Scientist: A cysteine sits in one of this site's helices, with an isoleucine beside it and aspartates close by. The target is a DUF4375 domain-containing protein from Deinococcus, possibly just one domain of it, and the binder is a 66-residue minibinder.

Target: MSETLQPAPTAAATFTAQFDDYICAQLRPCNESRLDFAEFVDSLSQRNRHALAVQAFHGQVCNGGFSQWFGNGYYDDDLATLNRALARMEQTELVKAVAALIDRATQIIVNDDGYDAKHHDLSDHGYEALDGLDNAYYAVAEAFDALFSEYFMTWA

Starting binder: MRRDDDDYYYEDFLRQFLALAEELFRRGYEDEAEYLIDLAEKARDSPNRRGIWLFIYTYIRRLLRR

Backbone model:
């Protein structure tokens, strides 16, 4: 009877597949759109804005770390939406851990003597400090991605 | 000082994409990789490069989960 009710792994995989299909469909118009990204985002529901901010964060950090996420301007553009998304989720230990990493990144950035919001730049020490957060996110990234996908697909 | 416009984001986008595309080729998703390379090249003149990057990332992720 152990095969009954294994919902978490199966449900998480189902939600991540549904999330990826949905987001690809929502983003496909960007391939032909004349709108800039800010105009495109302004046309979206709150639900879709949360998804884009979280997916961008996850994708940037998994690809090149917090330094990449920051240097490509996502911190300056998305932080408020990202924090709002995390605050709306159920405050599990996993969600709290991700929020704490983003708070640590925020403290590194706002306290860095080289912080330049216009050019999305930091001192060398600032970038090294951001790099120091990467392994902590990598340790939870797959679980957080699944949890966010479930949150998004069950949005009330 | 770096370039002060959208070309900086495109150069970083392209660098990020190349790492992901290599994994697609390694896994045998060659047609998909070619589609995405073409889309990435067209992104240079797009006012919505971030949206296109996010589409490409999500598309690749969907393939690699399977």
């Amino acid at each position: 009877m152990s095969e009954t009710l294994q919902p978490a792994p199966t449900a998480a995989a189902t939600f991540t597949a549904q999330f990826d299909d949905y987001i690809c469909a929502q983003l496909r118009p960007c391939n032909e759109s004349r709108l800039d990204f800010a105009e495109f985002v302004d046309s979206l529901s709150q639900r879709n804005r949360h998804a884009l901010a979280v997916q961008a964060f996850h994708g940037q950090v998994c690809n090149g770390g917090f330094s990449q996420w920051f240097g490509n301007g996502y911190y300056d553009d998305d932080l408020a939406t990202l924090n709002r998304a995390l605050a709306r989720m159920e405050q599990t230990e996993l969600v709290k851990a991700v929020a704490a990493l983003i708070d640590r990144a925020t403290q590194i950035i706002v306290n860095d003597d080289g912080y330049d919001a216009k050019h999305h730049d930091l001192s060398d020490h600032g970038y090294e400090a951001l790099d120091g957060l990467d392994n902590a996110y990598y340790a939870v990234a797959e679980a957080f991605d699944a949890l966010f996908s479930e949150y998004f697909m069950t949005w009330a | 000082m770096r370039r002060d416009d959208d070309d900086y984001y495109y150069e970083d986008f392209l660098r990020q994409f190349l790492a992901l595309a290599e994994e697609l080729f390694r896994r045998g998703y060659e047609d998909e990789a070619e589609y995405l390379i073409d889309l990435a090249e067209k992104a240079r003149d797009s006012p919505n490069r971030r949206g296109i990057w996010l589409f490409i990332y999500t598309y690749i992720r969907r393939l690699l989960r399977r």

How do they meet?

Colleague: The binder's third helix lies across target Cys24, Leu27 and Gln55. The loop before it meets the target loop around Phe37, and the first helix reaches target Gln68 and Asn72. Every structure and outcome here is a prediction, with no measured affinity behind it.

Scientist: What happens in the first trial, Gln16Val/Leu20Ile/Arg61Ser?

Colleague: The predicted effect is strongly negative, with no reliable binding pose. In the first helix, Gln16 hydrogen-bonds to target Gln60 and Gln68, while Leu20 only grazes target Asn63. In the third, Arg61 forms salt bridges with target Asp20 and Asp145. Valine cannot supply those hydrogen bonds, nor serine the charge, but the blame cannot be divided.

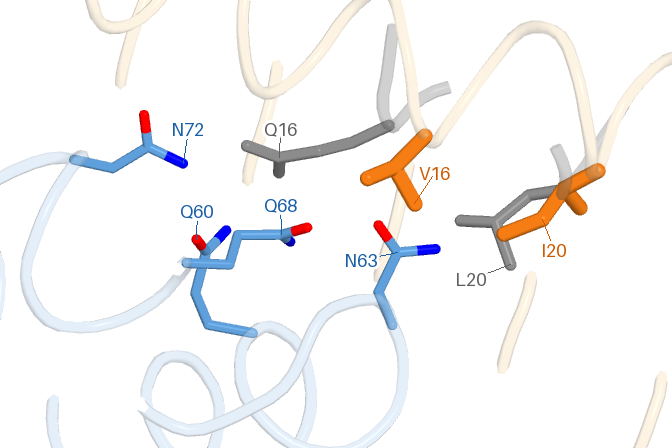
Gln16Val/Leu20Ile overlaid on the earlier pose near target Gln60, Asn63 and Gln68, with old side chains gray, new ones orange and target residues blue. Throughout, dashed lines are the polar contacts of just the one model drawn; the text follows the consensus of the predictions, so the two can differ.

Scientist: And Asn48Leu?

Colleague: It is computed to be highly unfavorable, leaving the placement uncertain. Asn48, in the binder's loop, rests against target Cys30, Asp36 and Phe37. Leucine is similar in size but nonpolar, so this turn may need an amide or asparagine's backbone flexibility.

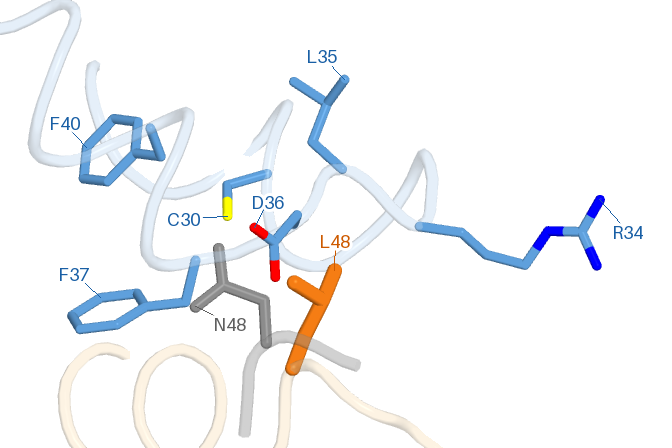
Asn48Leu beside target Cys30, Asp36 and Phe37.

Scientist: What about Arg50Trp?

Colleague: Its predicted effect is sharply negative, and no dependable pose emerges. Arg50, early in the third helix, lies against target Phe37 and Tyr74 and pairs with target Asp77. Tryptophan might suit the aromatic neighbors, but it is rigid and uncharged, and probably cannot replace that combination.

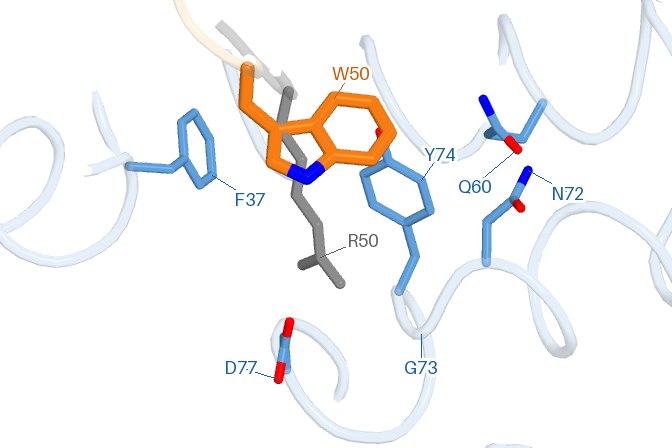
Arg50Trp overlaid on the earlier pose near target Phe37, Tyr74 and Asp77.

Scientist: How does Tyr9Ile/Leu39Phe/Trp53Arg fare?

Colleague: The set is computed to be very unfavorable, with no trustworthy pose. Tyr9 contacts target Asn72 and Gly73 and hydrogen-bonds to target His120. Leu39, in the second helix, touches target Asn31, and Trp53 covers target Gly59 and Gln60. Losing the tyrosine and tryptophan rings could matter, as could the added bulk at 39.

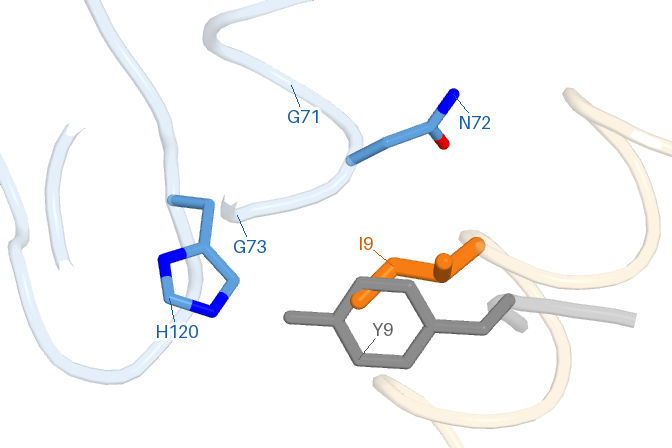
Tyr9Ile overlaid on the earlier pose near target Asn72, Gly73 and His120.

Scientist: And Gln16Thr/Leu54Tyr/Arg65Ala?

Colleague: The predicted effect is heavily negative, and the pose is unresolved. Leu54 fits among target Leu27, Leu52, Gln55 and Ala56, where tyrosine may be too large and polar. However, alanine also gives up Arg65's salt bridge to target Asp20, and threonine shortens the reach of Gln16. The starting design remains the running best.

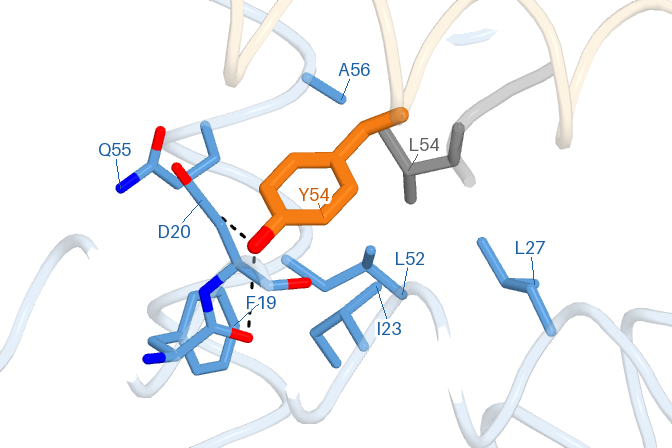
Leu54Tyr among target Leu27, Leu52, Gln55 and Ala56.

Scientist: What does Arg62Ser do?

Colleague: It is computed to be favorable and becomes the running best. Arg62, late in the third helix, lies against target Asp20 and Cys24 and forms a salt bridge with target Asp21. Serine keeps just a hydrogen bond to Asp21. Elsewhere, binder Asn48 gains a hydrogen bond to the target's Cys30 backbone, Gln16 switches from target Gln60 to Asn63, and Tyr9 leaves target His120. Perhaps the smaller residue lets the binder settle differently.

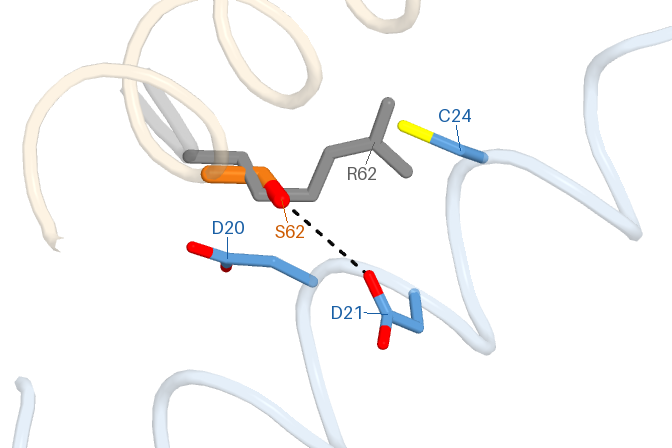
Arg62Ser beside target Asp20, Asp21 and Cys24.

Scientist: With that carried forward, what about Thr58Val?

Colleague: The predicted effect is negative. Both side chains sit against target Asp20, Ile23 and Cys24, but only threonine hydrogen-bonds to target Gln55. Their shapes are nearly identical, which suggests that the hydroxyl matters. Binder Leu54 also loses target Ala56, and Ser62 loses its hydrogen bond.

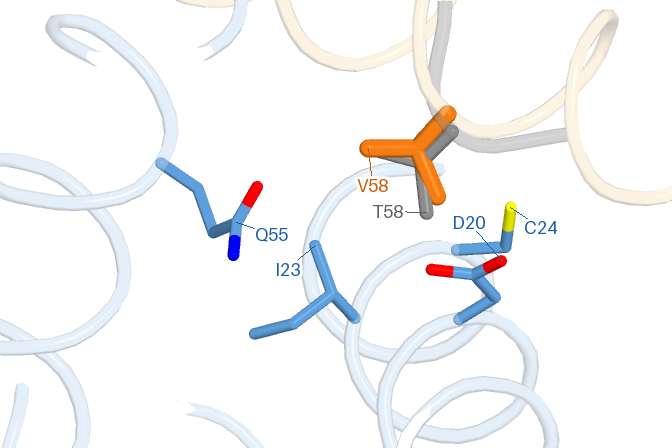
Thr58Val among target Asp20, Ile23, Cys24 and Gln55.

Scientist: And Asp12Arg/Phe55Tyr/Thr58Val?

Colleague: That is computed to be unfavorable. Binder position 12 only brushes target Gln68, before and after. Tyr55 keeps phenylalanine's contacts with target Cys24, Leu27 and Asn31 and adds Arg28. Val58 again lacks the bond to target Gln55, and binder Asn48 loses its own to Cys30. Since valine already hurts alone, this says little about the other substitutions.

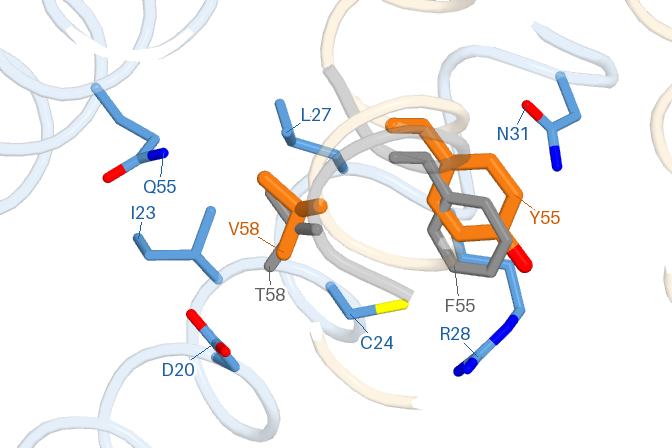
Phe55Tyr/Thr58Val near target Cys24, Leu27, Arg28 and Gln55.

Scientist: What comes of Leu54His?

Colleague: A strongly negative predicted effect, with no convincing pose. In the running best, Leu54 nestles against target Leu27, Gln55 and Ala56. Histidine presumably fits this largely nonpolar spot poorly. That agrees with the trial containing Leu54Tyr, and here the substitution is isolated.

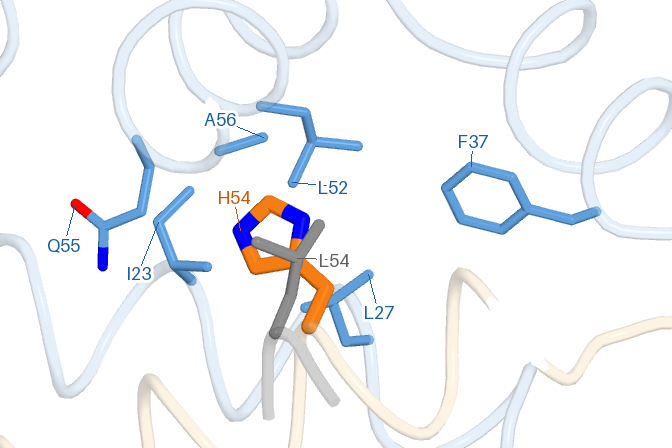
Leu54His among target Leu27, Gln55 and Ala56.

Scientist: How about Tyr57Met?

Colleague: It is computed to be markedly unfavorable. Tyr57, in the third helix, lies on target Gln55 and Gly59, whereas methionine finds no lasting contact. Binder Trp53 also comes away from target Gly59 and Gln60. In this setting, the ring may help seat that stretch of helix.

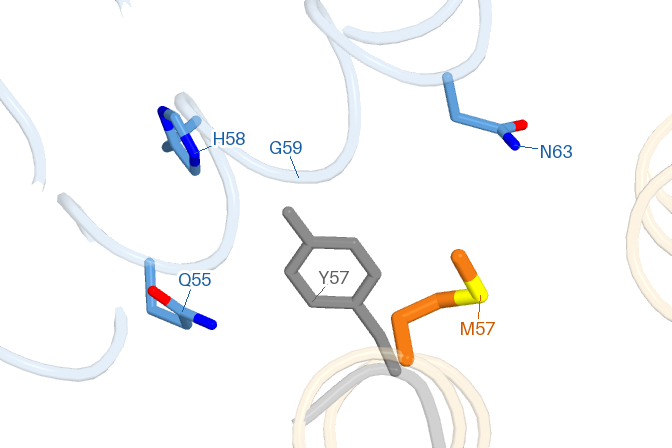
Tyr57Met near target Gln55, His58, Gly59 and Asn63.

Scientist: And Ser46Glu/Phe55Leu/Arg61Trp?

Colleague: The predicted effect is severely negative, and the binder cannot be placed reliably. Loop residue Ser46 hardly reaches target Arg34. Phe55 covers target Cys24, Leu27 and Asn31, and leucine offers less surface. Tryptophan cannot reproduce Arg61's salt bridges to target Asp20 and Asp145. Either loss is a plausible cause.

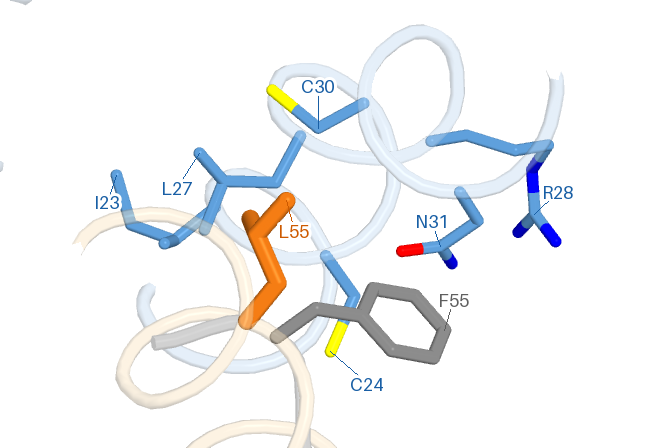
Phe55Leu overlaid on the earlier pose near target Cys24, Leu27 and Asn31.

Scientist: What of Asp12Lys/Gly51Ser/Ser62Ile?

Colleague: Together they are computed to be very unfavorable. Lys12 remains marginal, near target Gly64 and Gln68. Gly51 just skims target Leu27 and Phe37, while serine there hydrogen-bonds to target Asn31. Ile62 trades the bond to target Asp21 for contact with Asp20. Binder Leu39 and Trp53 lose contacts, so added bulk at 51 or 62 may shift the helix, though neither is isolated.

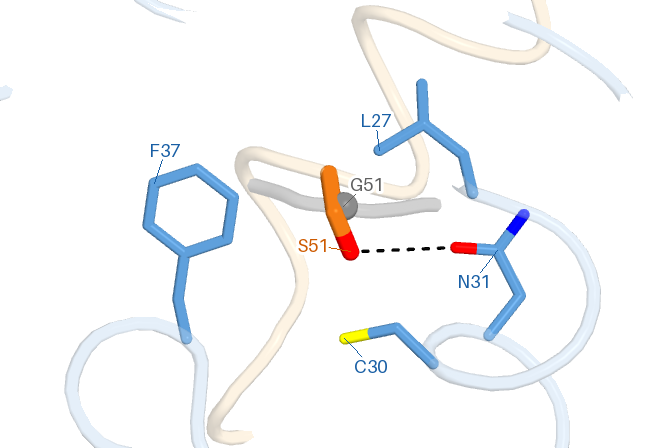
Gly51Ser near target Leu27, Asn31 and Phe37.

Scientist: And Arg26Glu?

Colleague: The predicted effect is about neutral, so the running best stands. Neither residue at this first-helix position keeps contact with the target. Binder Ser62's bond to target Asp21 disappears, suggesting that it contributes little.

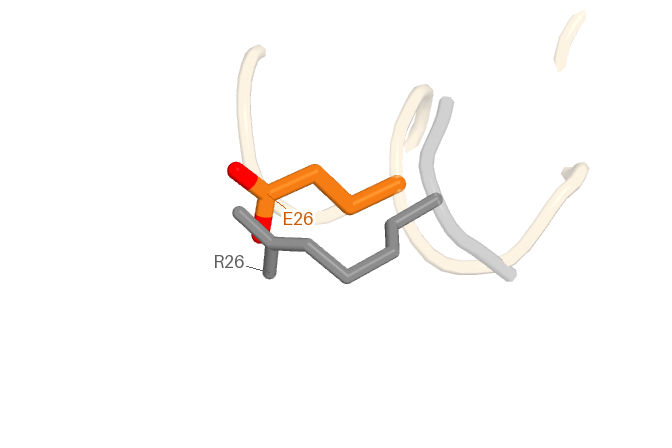
Arg26Glu, with no target residue close enough to draw.

Scientist: How does Asp12Arg/Gln16Arg/Arg61Lys fare?

Colleague: The predicted effect is positive, and all three substitutions enter the running best. Where Asp12 only brushes target Gln68, arginine hydrogen-bonds to target Ser67 and the Gly64 backbone. Gln16 already bonds to target Asn63; Arg16 bonds to its backbone and also lies against Gly64. Lys61 keeps the salt bridges to target Asp20 and Asp145 and adds packing on Asp20, without arginine's bond to target His58. Binder Trp53 loses its packing on target Gly59 and Gln60. Longer hydrogen-bond donors on the first helix may help, but no single substitution can take the credit.

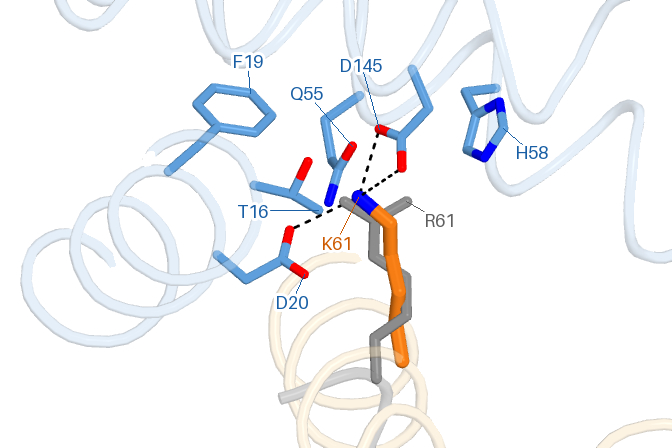
Arg61Lys near target Asp20, His58 and Asp145.

Scientist: From there, what about Phe17Asn/Thr58Val/Lys61Arg?

Colleague: It is computed to be strongly unfavorable. Phe17's faint contact with target Asn63 vanishes, and asparagine could also weaken the binder's own packing. Val58 loses target Ile23 and the bond to Gln55. Arg61 retains the salt bridges but not lysine's packing on target Asp20. Valine is a likely contributor, though the rest is unresolved.

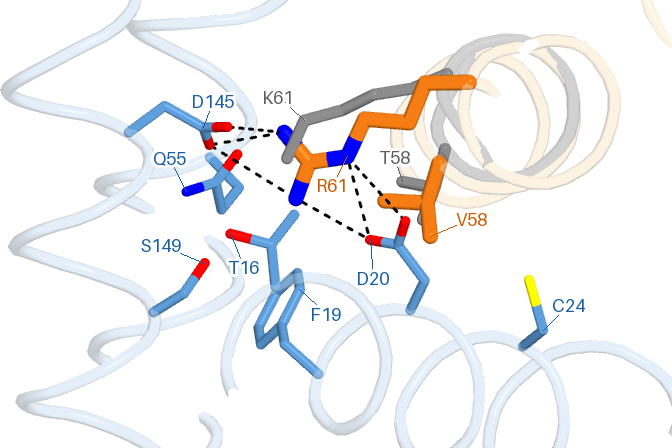
Lys61Arg/Thr58Val near target Asp20, Cys24, Gln55 and Asp145.

Scientist: And Tyr57Met on the present running best?

Colleague: Here it is computed to be favorable, and it is carried forward. Tyr57 now touches only target Gly59, while methionine reaches both Gly59 and Asn63. The same substitution is strongly negative before the changes at 12, 16 and 61. Those may reposition the binder so that a flexible chain fits better than a ring.

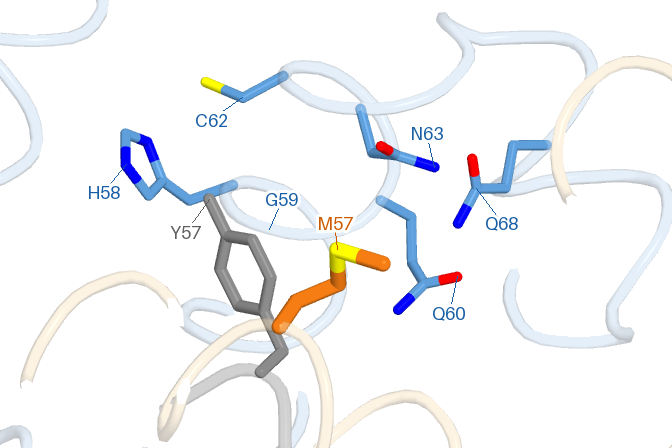
Tyr57Met near target Gly59 and Asn63.

Scientist: What happens with Arg16Asp/Arg50Pro/Trp53Leu?

Colleague: The predicted effect is strongly negative. Asp16 scarcely reaches target Asn63 and Gly64, where arginine packs. Pro50 keeps target Phe37 and Tyr74 but loses the salt bridges to Asp77 and Asp78. Leu53 only grazes target Gln60 and Asn72, where tryptophan has a backbone hydrogen bond and packing, respectively. Each shorter residue gives something up, so the cost may be shared.

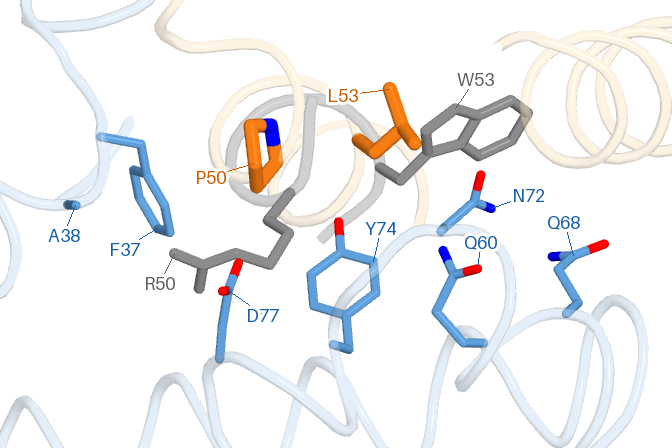
Arg50Pro/Trp53Leu near target Phe37, Gln60, Asn72, Tyr74 and Asp77.

Scientist: Which design is best overall?

Colleague: The one carrying Asp12Arg/Gln16Arg/Tyr57Met/Arg61Lys/Arg62Ser. It is computed to be far more favorable than the start, with a confidently modelled interface.

Its sequence: MRRDDDDYYYERFLRRFLALAEELFRRGYEDEAEYLIDLAEKARDSPNRRGIWLFIMTYIKSLLRR

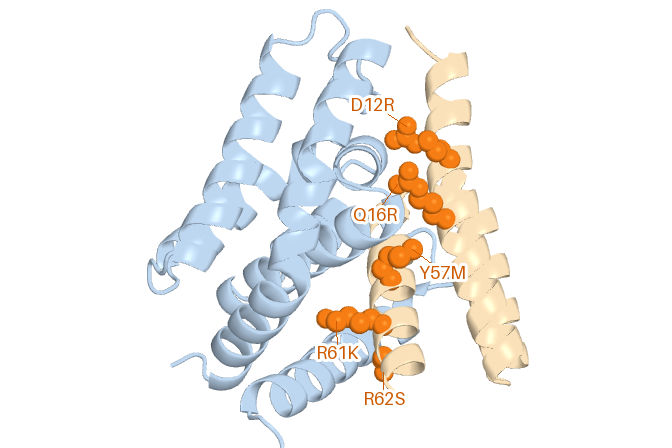
The final complex, with the target pale blue, the binder pale orange and side chains that differ from the start as orange spheres.

Scientist: So what does this target want from a binder?

Colleague: The predictions favor a nonpolar center on the third helix: Leu54 against target Leu27, Leu52 and Ala56, and an aromatic residue at 55 over target Cys24 and Leu27. Beside them, Thr58 offers a hydroxyl to target Gln55.

Around that center, they favor positive charges facing target aspartates: Arg50 at Asp77 and Asp78, Lys61 at Asp20 and Asp145, and Arg65 at Asp20. Binder Arg12 reaches target Ser67 and Asp131, while Arg16 lies on target Asn63 and Gly64. In the loop, binder Pro47 and Asn48 hydrogen-bond to the target backbone. Of these charged positions, only 50 is tested alone.

They also favor serine over arginine at 62, and methionine at 57 only with the changes at 12, 16 and 61 in place. The things to avoid are a polar ring at 54, valine at 58, leucine at 48 and an uncharged residue at 50, along with, more tentatively, losing Trp53 or the charge at 61.